# Reshaping a minibinder for a family 15 glycoside hydrolase

The target was a bacterial glycoside hydrolase from family 15.

Target sequence: MKSLFEKWKTKEPEFDIVFRDLLFDKLTHKGGGSEQSRENRGKQFANNYELYIYAFFLGLYNNEFQPIESGTQKVSFRYQISLWGSKGNRFERKDFTNLQENMFIALVAKTDIDLVALEKGELNEDDVVKMLIKTMESYTNGGLILIKEKLEENPNYFLQPTAFLNMILNSKMD

Starting minibinder: MSEIEKRRKIREEHKKSGKDFRKVIAVILAEELFELYKDHEEIRKILEEIIEEFKSAYELLKSLWR

Predicted starting complex, target first:
Amino acid sequence: MKSLFEKWKTKEPEFDIVFRDLLFDKLTHKGGGSEQSRENRGKQFANNYELYIYAFFLGLYNNEFQPIESGTQKVSFRYQISLWGSKGNRFERKDFTNLQENMFIALVAKTDIDLVALEKGELNEDDVVKMLIKTMESYTNGGLILIKEKLEENPNYFLQPTAFLNMILNSKMD
Amino acid sequence: MSEIEKRRKIREEHKKSGKDFRKVIAVILAEELFELYKDHEEIRKILEEIIEEFKSAYELLKSLWR
Repeated sequence: MKSLFEKWKTKEPEFDIVFRDLLFDKLTHKGGGSEQSRENRGKQFANNYELYIYAFFLGLYNNEFQPIESGTQKVSFRYQISLWGSKGNRFERKDFTNLQENMFIALVAKTDIDLVALEKGELNEDDVVKMLIKTMESYTNGGLILIKEKLEENPNYFLQPTAFLNMILNSKMD
Repeated sequence: MSEIEKRRKIREEHKKSGKDFRKVIAVILAEELFELYKDHEEIRKILEEIIEEFKSAYELLKSLWR
């Protein structure tokens, strides 16, 4: 499990390039420009990987598993997961180590891994990591689609301060 | 029962109960949003209510990694 986690953290998960312009550029600060100007435009996430993480958990919460279609042009942020929210940053951000562990725990729970076979060496650990990344990308793609649908319904939806909370509340189950 | 078998059994129970999994994800999302809304006291109170309602399911899942 810890060896699998460490290998998974070295990966650079991908997303459909169409979401770069549709969502990431609109909803995140991208690390440049004035903070005040971005707040006025409804860019509530400090960076792209925070929106990616939100989309991943949103997809899981809504059970929205949408594999990225074959032949789709995919990109990454060019940062491995282990560097998302690095402790060495001078930004006043939460330490993301706990969040990385939560992502991994959720992935293992949603991926049907035979852990006994893995322990016995009957499964290739690198193949298991590929399965985890594919699952991660599929739930994230599902979350990105849900966010895109909100924008299509109301182009001003994410100007509301509560928009990302409302996405959770509106899809809550008992 | 080995530690691995205990963890596997717990995960299988969570897969069977999709409601418990959603509760854990709700806590994770609420914690993530807690920092996003650090300057919005009323929104943070709503997030705290979500976290407290599902805290036991969240703690159980987290124990699988210890």

Every structure here was computed, and each swap's effect was inferred from the predicted interface rather than measured.

## 1. Y to T at position 58

The predicted binding verdict on Y to T at position 58: about steady. On the binder's third helix, Y58 only grazed target N98 and N102, and threonine found no lasting partner. The ring apparently contributed little here. The starting design remained the parent, the best design so far and the base for the next swap.

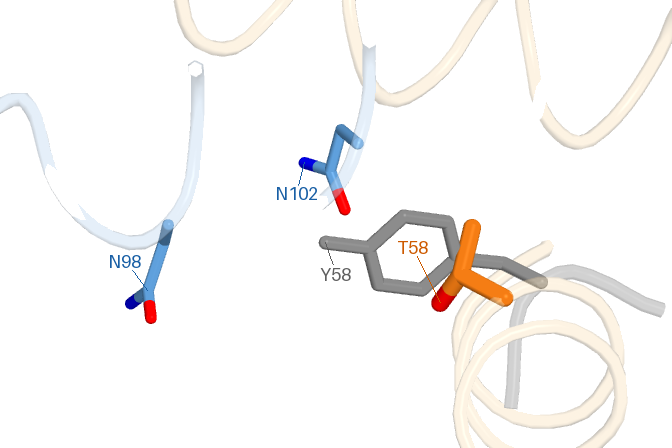
Y to T at position 58, with the old side chain in gray, the new one in orange and target N98 and N102 in blue. Each close-up shows one of several predicted models, with close polar atoms joined by dashes; the text goes by what most predictions agree on, which may be fewer bonds.

## 2. K to R at position 62

When the binder took on K to R at position 62, its predicted engagement with the target was greatly enhanced. Lysine, on helix 3, hydrogen-bonded to target N98 and N102. Arginine kept the N102 bond and traded N98 for a salt bridge with target E101. Its broad, charged guanidinium group probably suited the neighboring acid and amide better. This candidate became the parent.

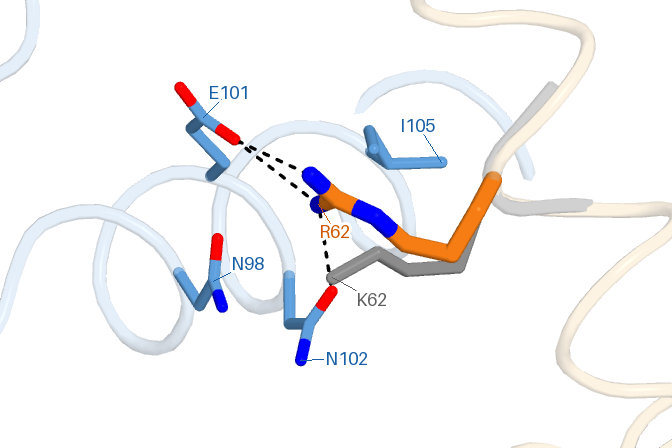
K to R at position 62, beside target N98, E101, N102 and I105.

## 3. I to L at position 25

Basically, I to L at position 25 pushed predicted binding sharply downward. Both side chains reached from helix 2 to target F57, L60 and Y61, although binder F21 lost touch with L60 after the swap. Leucine has the same volume but branches farther from the backbone, so this hydrophobic patch seemed sensitive to shape.

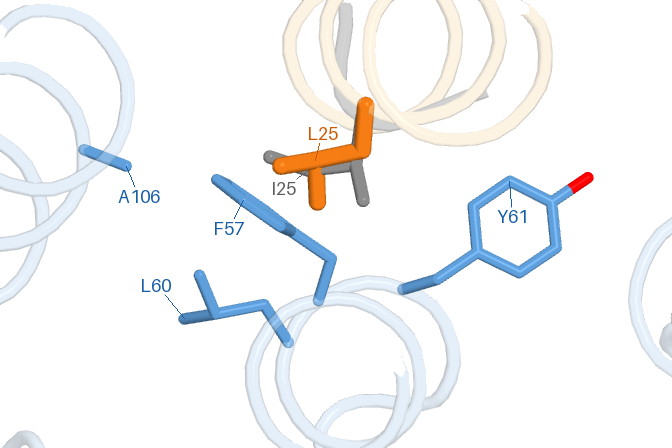
I to L at position 25, with target F57, L60, Y61 and A106.

## 4. K to H at position 23

What K to H at position 23 produced was weaker predicted binding. Neither residue at this helix 2 site held a steady contact with the target. Binder Y37 and H40 slipped off target K43, but nothing local explained the result.

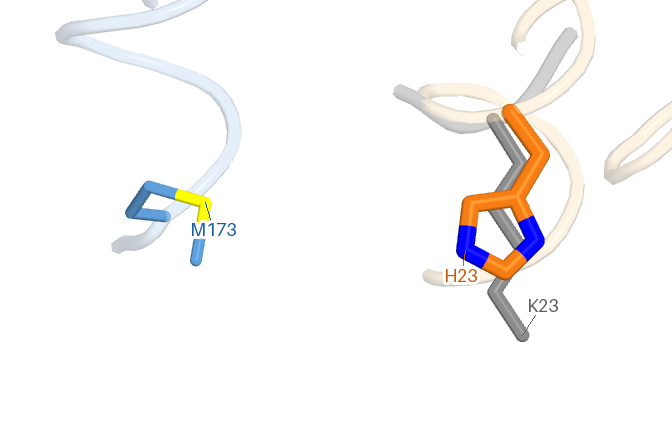
K to H at position 23, shown with target M173.

## 5. I to V at position 28

For I to V at position 28, the verdict was worse predicted binding. Valine still met target F57 and N102 from helix 2, as isoleucine had. Being a carbon smaller, it probably filled the space between them less snugly.

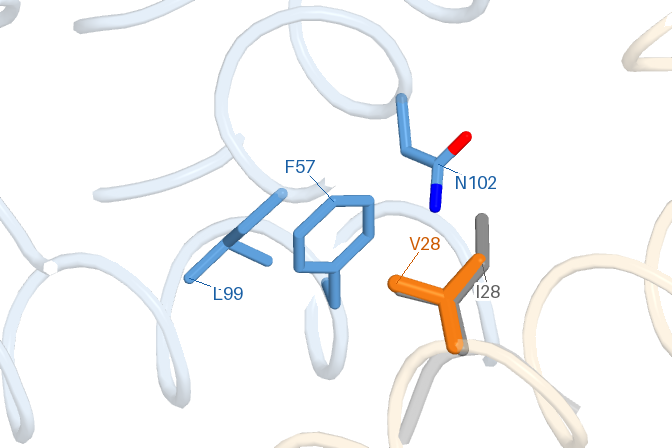
I to V at position 28, near target F57, L99 and N102.

## 6. V to F at position 24

With V to F at position 24, the binder was expected to engage the target better. Valine had no stable contact, whereas phenylalanine reached from helix 2 to target N102 and I105. The larger ring likely covered surface that valine could not, even though binder L61 lost its hold on I105. This candidate became the parent, carrying R62 and F24.

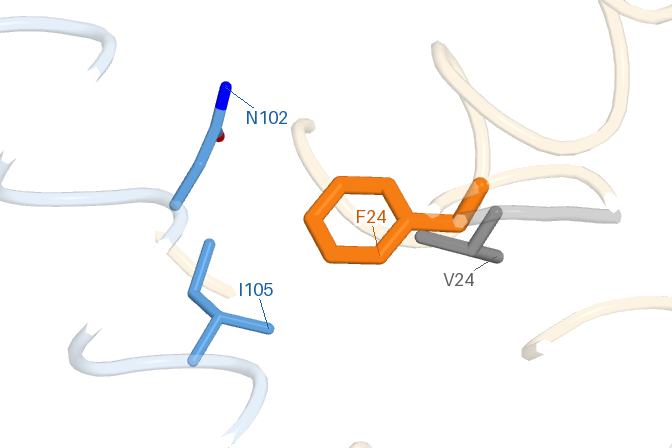
V to F at position 24, next to target N102 and I105.

## 7. L to Y at position 61

Swapping L to Y at position 61 moved modelled binding upward. The binder's leucine, on helix 3, now only brushed target I105, while tyrosine rested against it, plausibly thanks to its longer reach. Helix 1 gained contacts too, with binder I4 meeting target L115 and binder R7 meeting target F104 and V108. The new parent kept this tyrosine alongside F24 and R62.

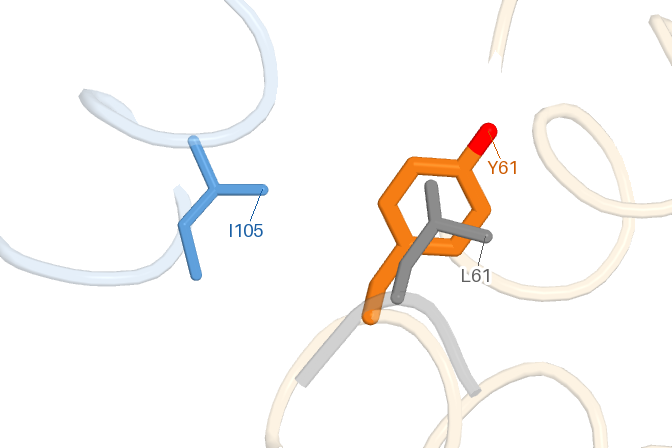
L to Y at binder position 61, beside target I105.

## 8. I to Y at position 4

What came of I to Y at position 4 was lower predicted affinity. Near the start of helix 1, isoleucine nestled against target L115, L118 and E119. Tyrosine kept only E119, and binder R7 lost its packing as well. The two target leucines appeared to suit a compact aliphatic side chain better than a long ring with a polar tip.

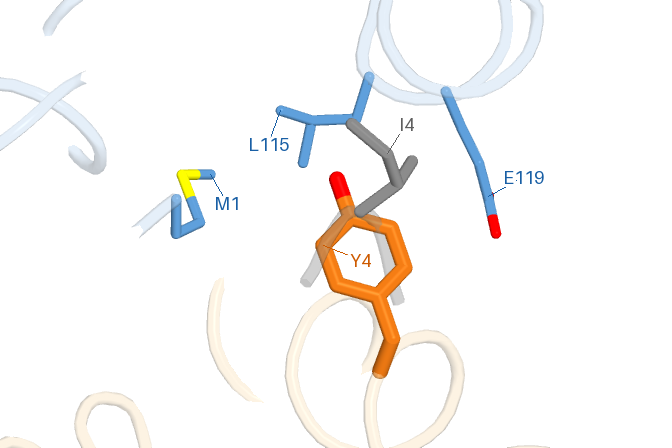
I to Y at position 4, with the old binder overlaid on the new pose and target M1, L115 and E119 drawn.

## 9. I to Y at position 25

The computed binding verdict on I to Y at position 25: much worse. Tyrosine touched the same target F57, L60 and Y61 as isoleucine, but the binder shifted and helix 1 changed partners. The ring was probably too bulky for the original fit. Together with the leucine result, this suggested a site closely matched to isoleucine's shape.

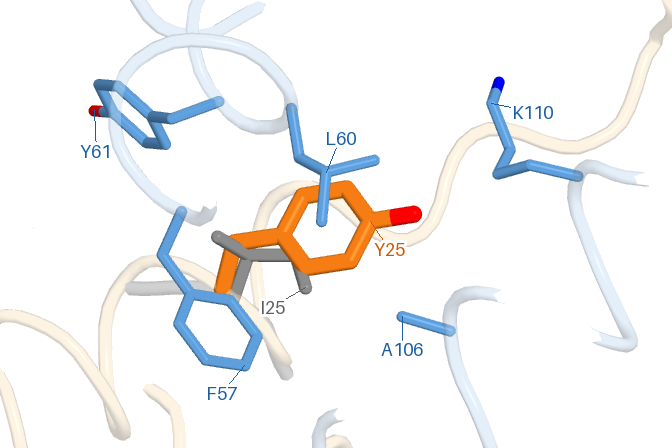
I to Y at position 25, among target F57, L60, Y61, A106 and K110.

## 10. R to Q at position 22

Once the binder took on R to Q at position 22, its predicted engagement was impaired. Arginine, on helix 2, lay against target Y61 and M173 and hydrogen-bonded to that tyrosine's backbone. Glutamine preserved all this and added a bond to the backbone of target D174, so local contacts did not explain the drop. Losing the positive charge, or some helix 1 packing, may have mattered.

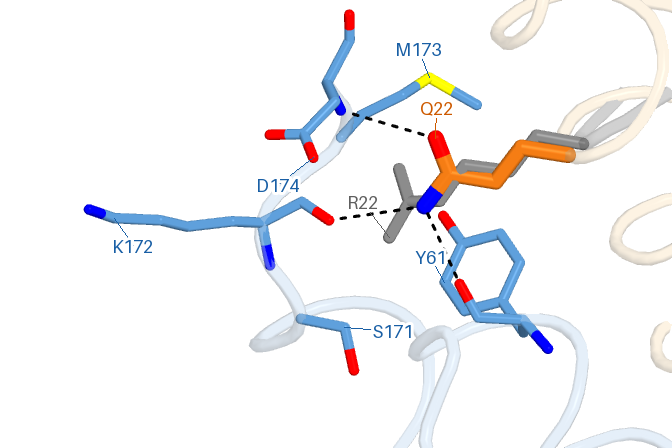
R to Q at position 22, with target Y61, S171, K172, M173 and D174.

## 11. R to F at position 8

In essence, R to F at position 8 left predicted binding where it was. Phenylalanine settled onto target L115, which arginine had only skimmed from helix 1. Binder I4, R7 and R11 already touched that leucine, so further cover may have added little. The parent kept R8.

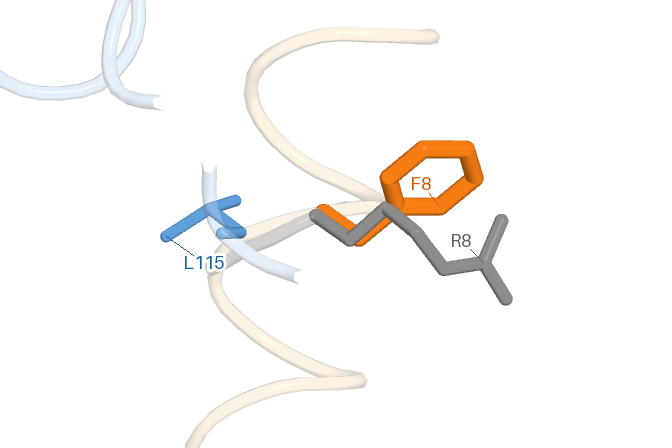
R to F at position 8, beside target L115.

## 12. A to G at position 26

What A to G at position 26 yielded was far weaker modelled binding. Alanine's methyl group sat against target Y61, which glycine hardly reached. Glycine also tends to destabilize helices, so the swap may have both opened a gap and loosened helix 2.

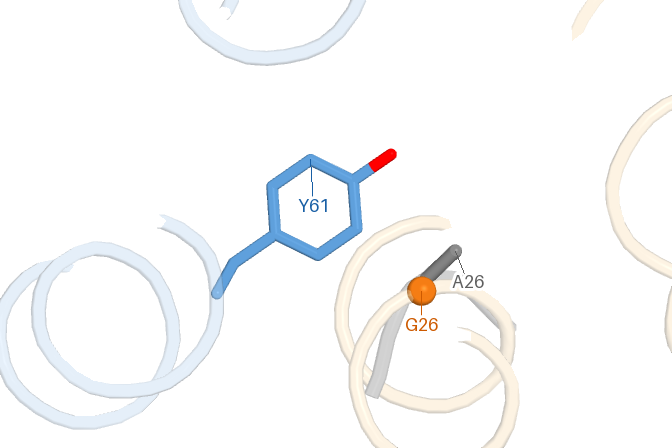
A to G at position 26, next to target Y61.

## 13. F to L at position 34

On F to L at position 34, the verdict was a decline in predicted binding. Neither side chain made a persistent target contact from this spot on helix 2, yet contacts along helix 1 rearranged. The ring may have supported the binder's own structure, though the contacts could not establish that.

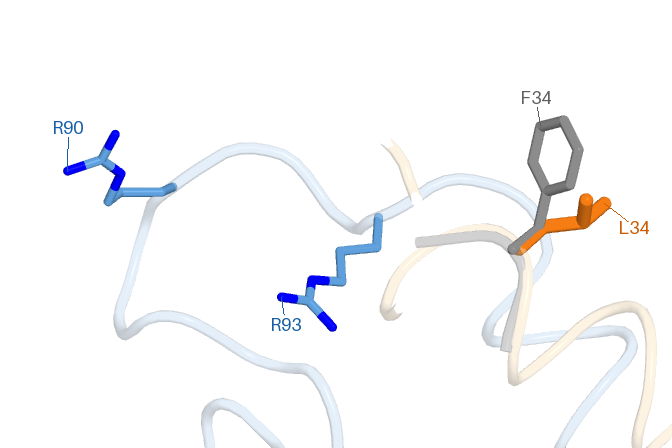
F to L at position 34, shown with target R90 and R93.

## 14. F to Y at position 34

Given F to Y at position 34, the binder was predicted to hold the target less well. Tyrosine likewise had no steady target partner, while binder L33 lost target F45 and binder L36 lost its backbone hydrogen bond to target K43. Keeping an aromatic ring was not enough, and any effect again seemed indirect.

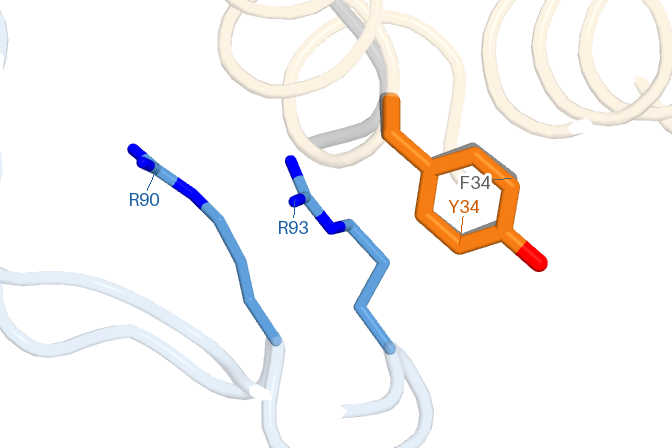
F to Y at position 34, shown with target R90 and R93.

## 15. W to Y at position 65

Put simply, W to Y at position 65 sent predicted binding downward. At the end of helix 3, tryptophan lay against target F5, E101, F104 and I105 and hydrogen-bonded to E101. Tyrosine instead met target I105, V108 and A109, without that bond. The broad indole ring and its NH probably served this mixed aromatic and acidic patch better.

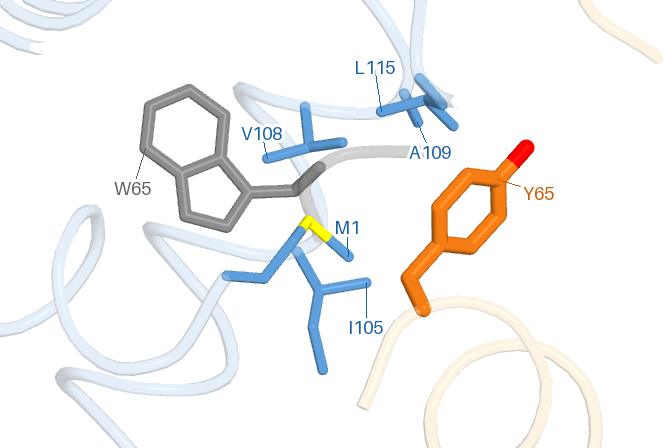
W to Y at position 65, with the old binder overlaid on the new pose and target M1, I105, V108, A109 and L115 drawn.

## 16. R to V at position 22

What R to V at position 22 brought was weaker computed binding. Valine still touched target Y61 but lost arginine's hydrogen bond to its backbone and the contact with target M173, and the binder moved. Since glutamine had also fallen short, arginine's combination of length and charge may have been what counted.

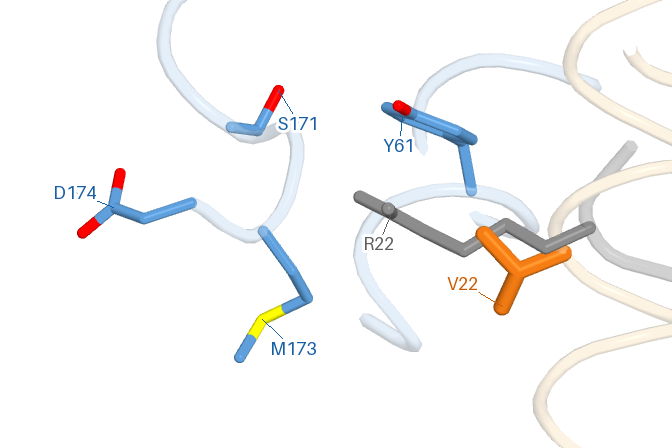
R to V at position 22, with target Y61, S171, M173 and D174.

## 17. F to V at position 21

The predicted binding verdict on F to V at position 21: far worse. From helix 2, phenylalanine spanned target L60, A106, A109 and K110, whereas valine reached only A109 and K110. Small alanines can leave room for a large ring, and valine likely left that space underfilled.

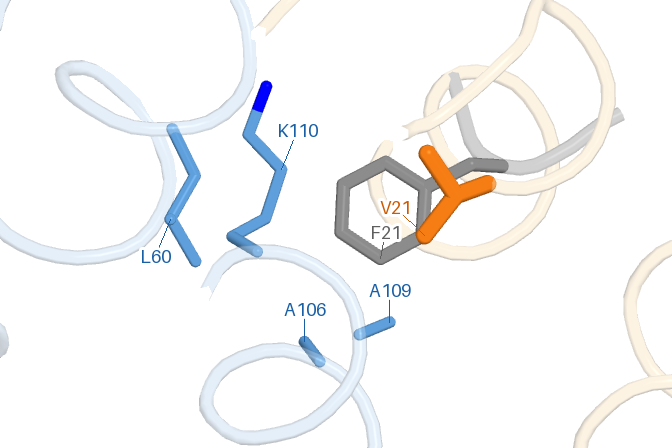
F to V at position 21, among target L60, A106, A109 and K110.

## 18. E to Y at position 32

When the binder carried E to Y at position 32, its modelled engagement was severely impaired. Glutamate, on helix 2, touched only target L99. Tyrosine added target E50, I53 and Y54, including a hydrogen bond to E50's backbone, but binder H14 lost its bonds to target A109 and K110. Making room for the ring may have cost more elsewhere than it gained locally.

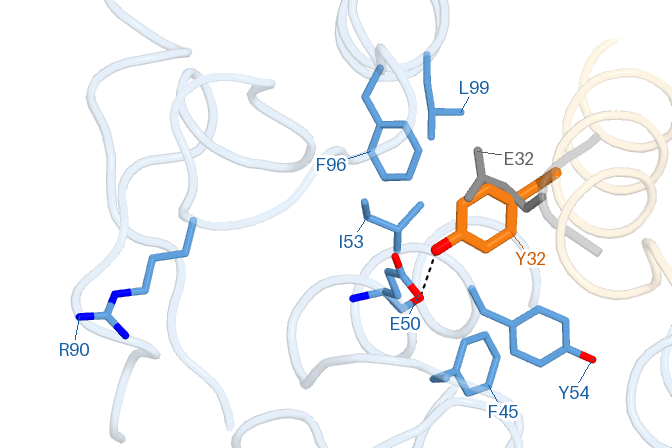
E to Y at position 32, with target residues including E50, I53, Y54 and L99.

## 19. L to V at position 29

Basically, L to V at position 29 drove predicted binding steeply down. Leucine reached from the middle of helix 2 into a cluster of target Y54, F57, Y61 and I168. Valine lost both tyrosines, and the binder's placement changed. It was probably too short to anchor the helix there.

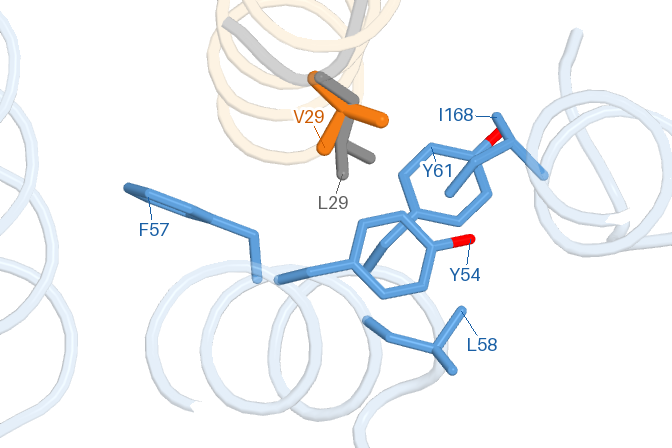
L to V at position 29, among target Y54, F57, L58, Y61 and I168.

## What this target wants from a binder

Candidate 7 was the best overall, with far stronger predicted binding than the start. It combined K to R at position 62, V to F at position 24 and L to Y at position 61.

Final sequence: MSEIEKRRKIREEHKKSGKDFRKFIAVILAEELFELYKDHEEIRKILEEIIEEFKSAYELYRSLWR

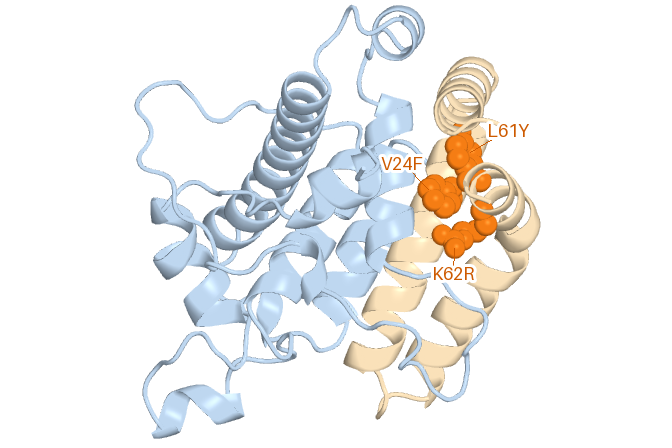
The final complex, with the target in pale blue, the binder in pale orange and side chains that differ from the start as orange spheres.

The predictions favor a closely fitted hydrophobic face on helix 2, laid across target Y54, F57, L60 and Y61 and their neighbors. On the binder, that means a large ring at 21, isoleucines at 25 and 28, alanine's methyl at 26 and leucine's reach at 29. Binder L33, L36 and Y37 extended this face toward target F164, but were never varied.

Around target E101, N102 and I105, the predictions favor aromatic residues at binder positions 24 and 61, arginine at 62 for the salt bridge and tryptophan at 65. They also favor keeping binder I4 and R22, along with K23 and F34 despite their lack of direct contacts. Positions 8 and 58 each tolerated the one swap tried.

The swaps to avoid, by these predictions, are those that shrink the helix 2 anchors, reshape position 25 or crowd position 32 with tyrosine. Extra contacts alone did not ensure stronger predicted binding, and the fit of each side chain appeared to matter more.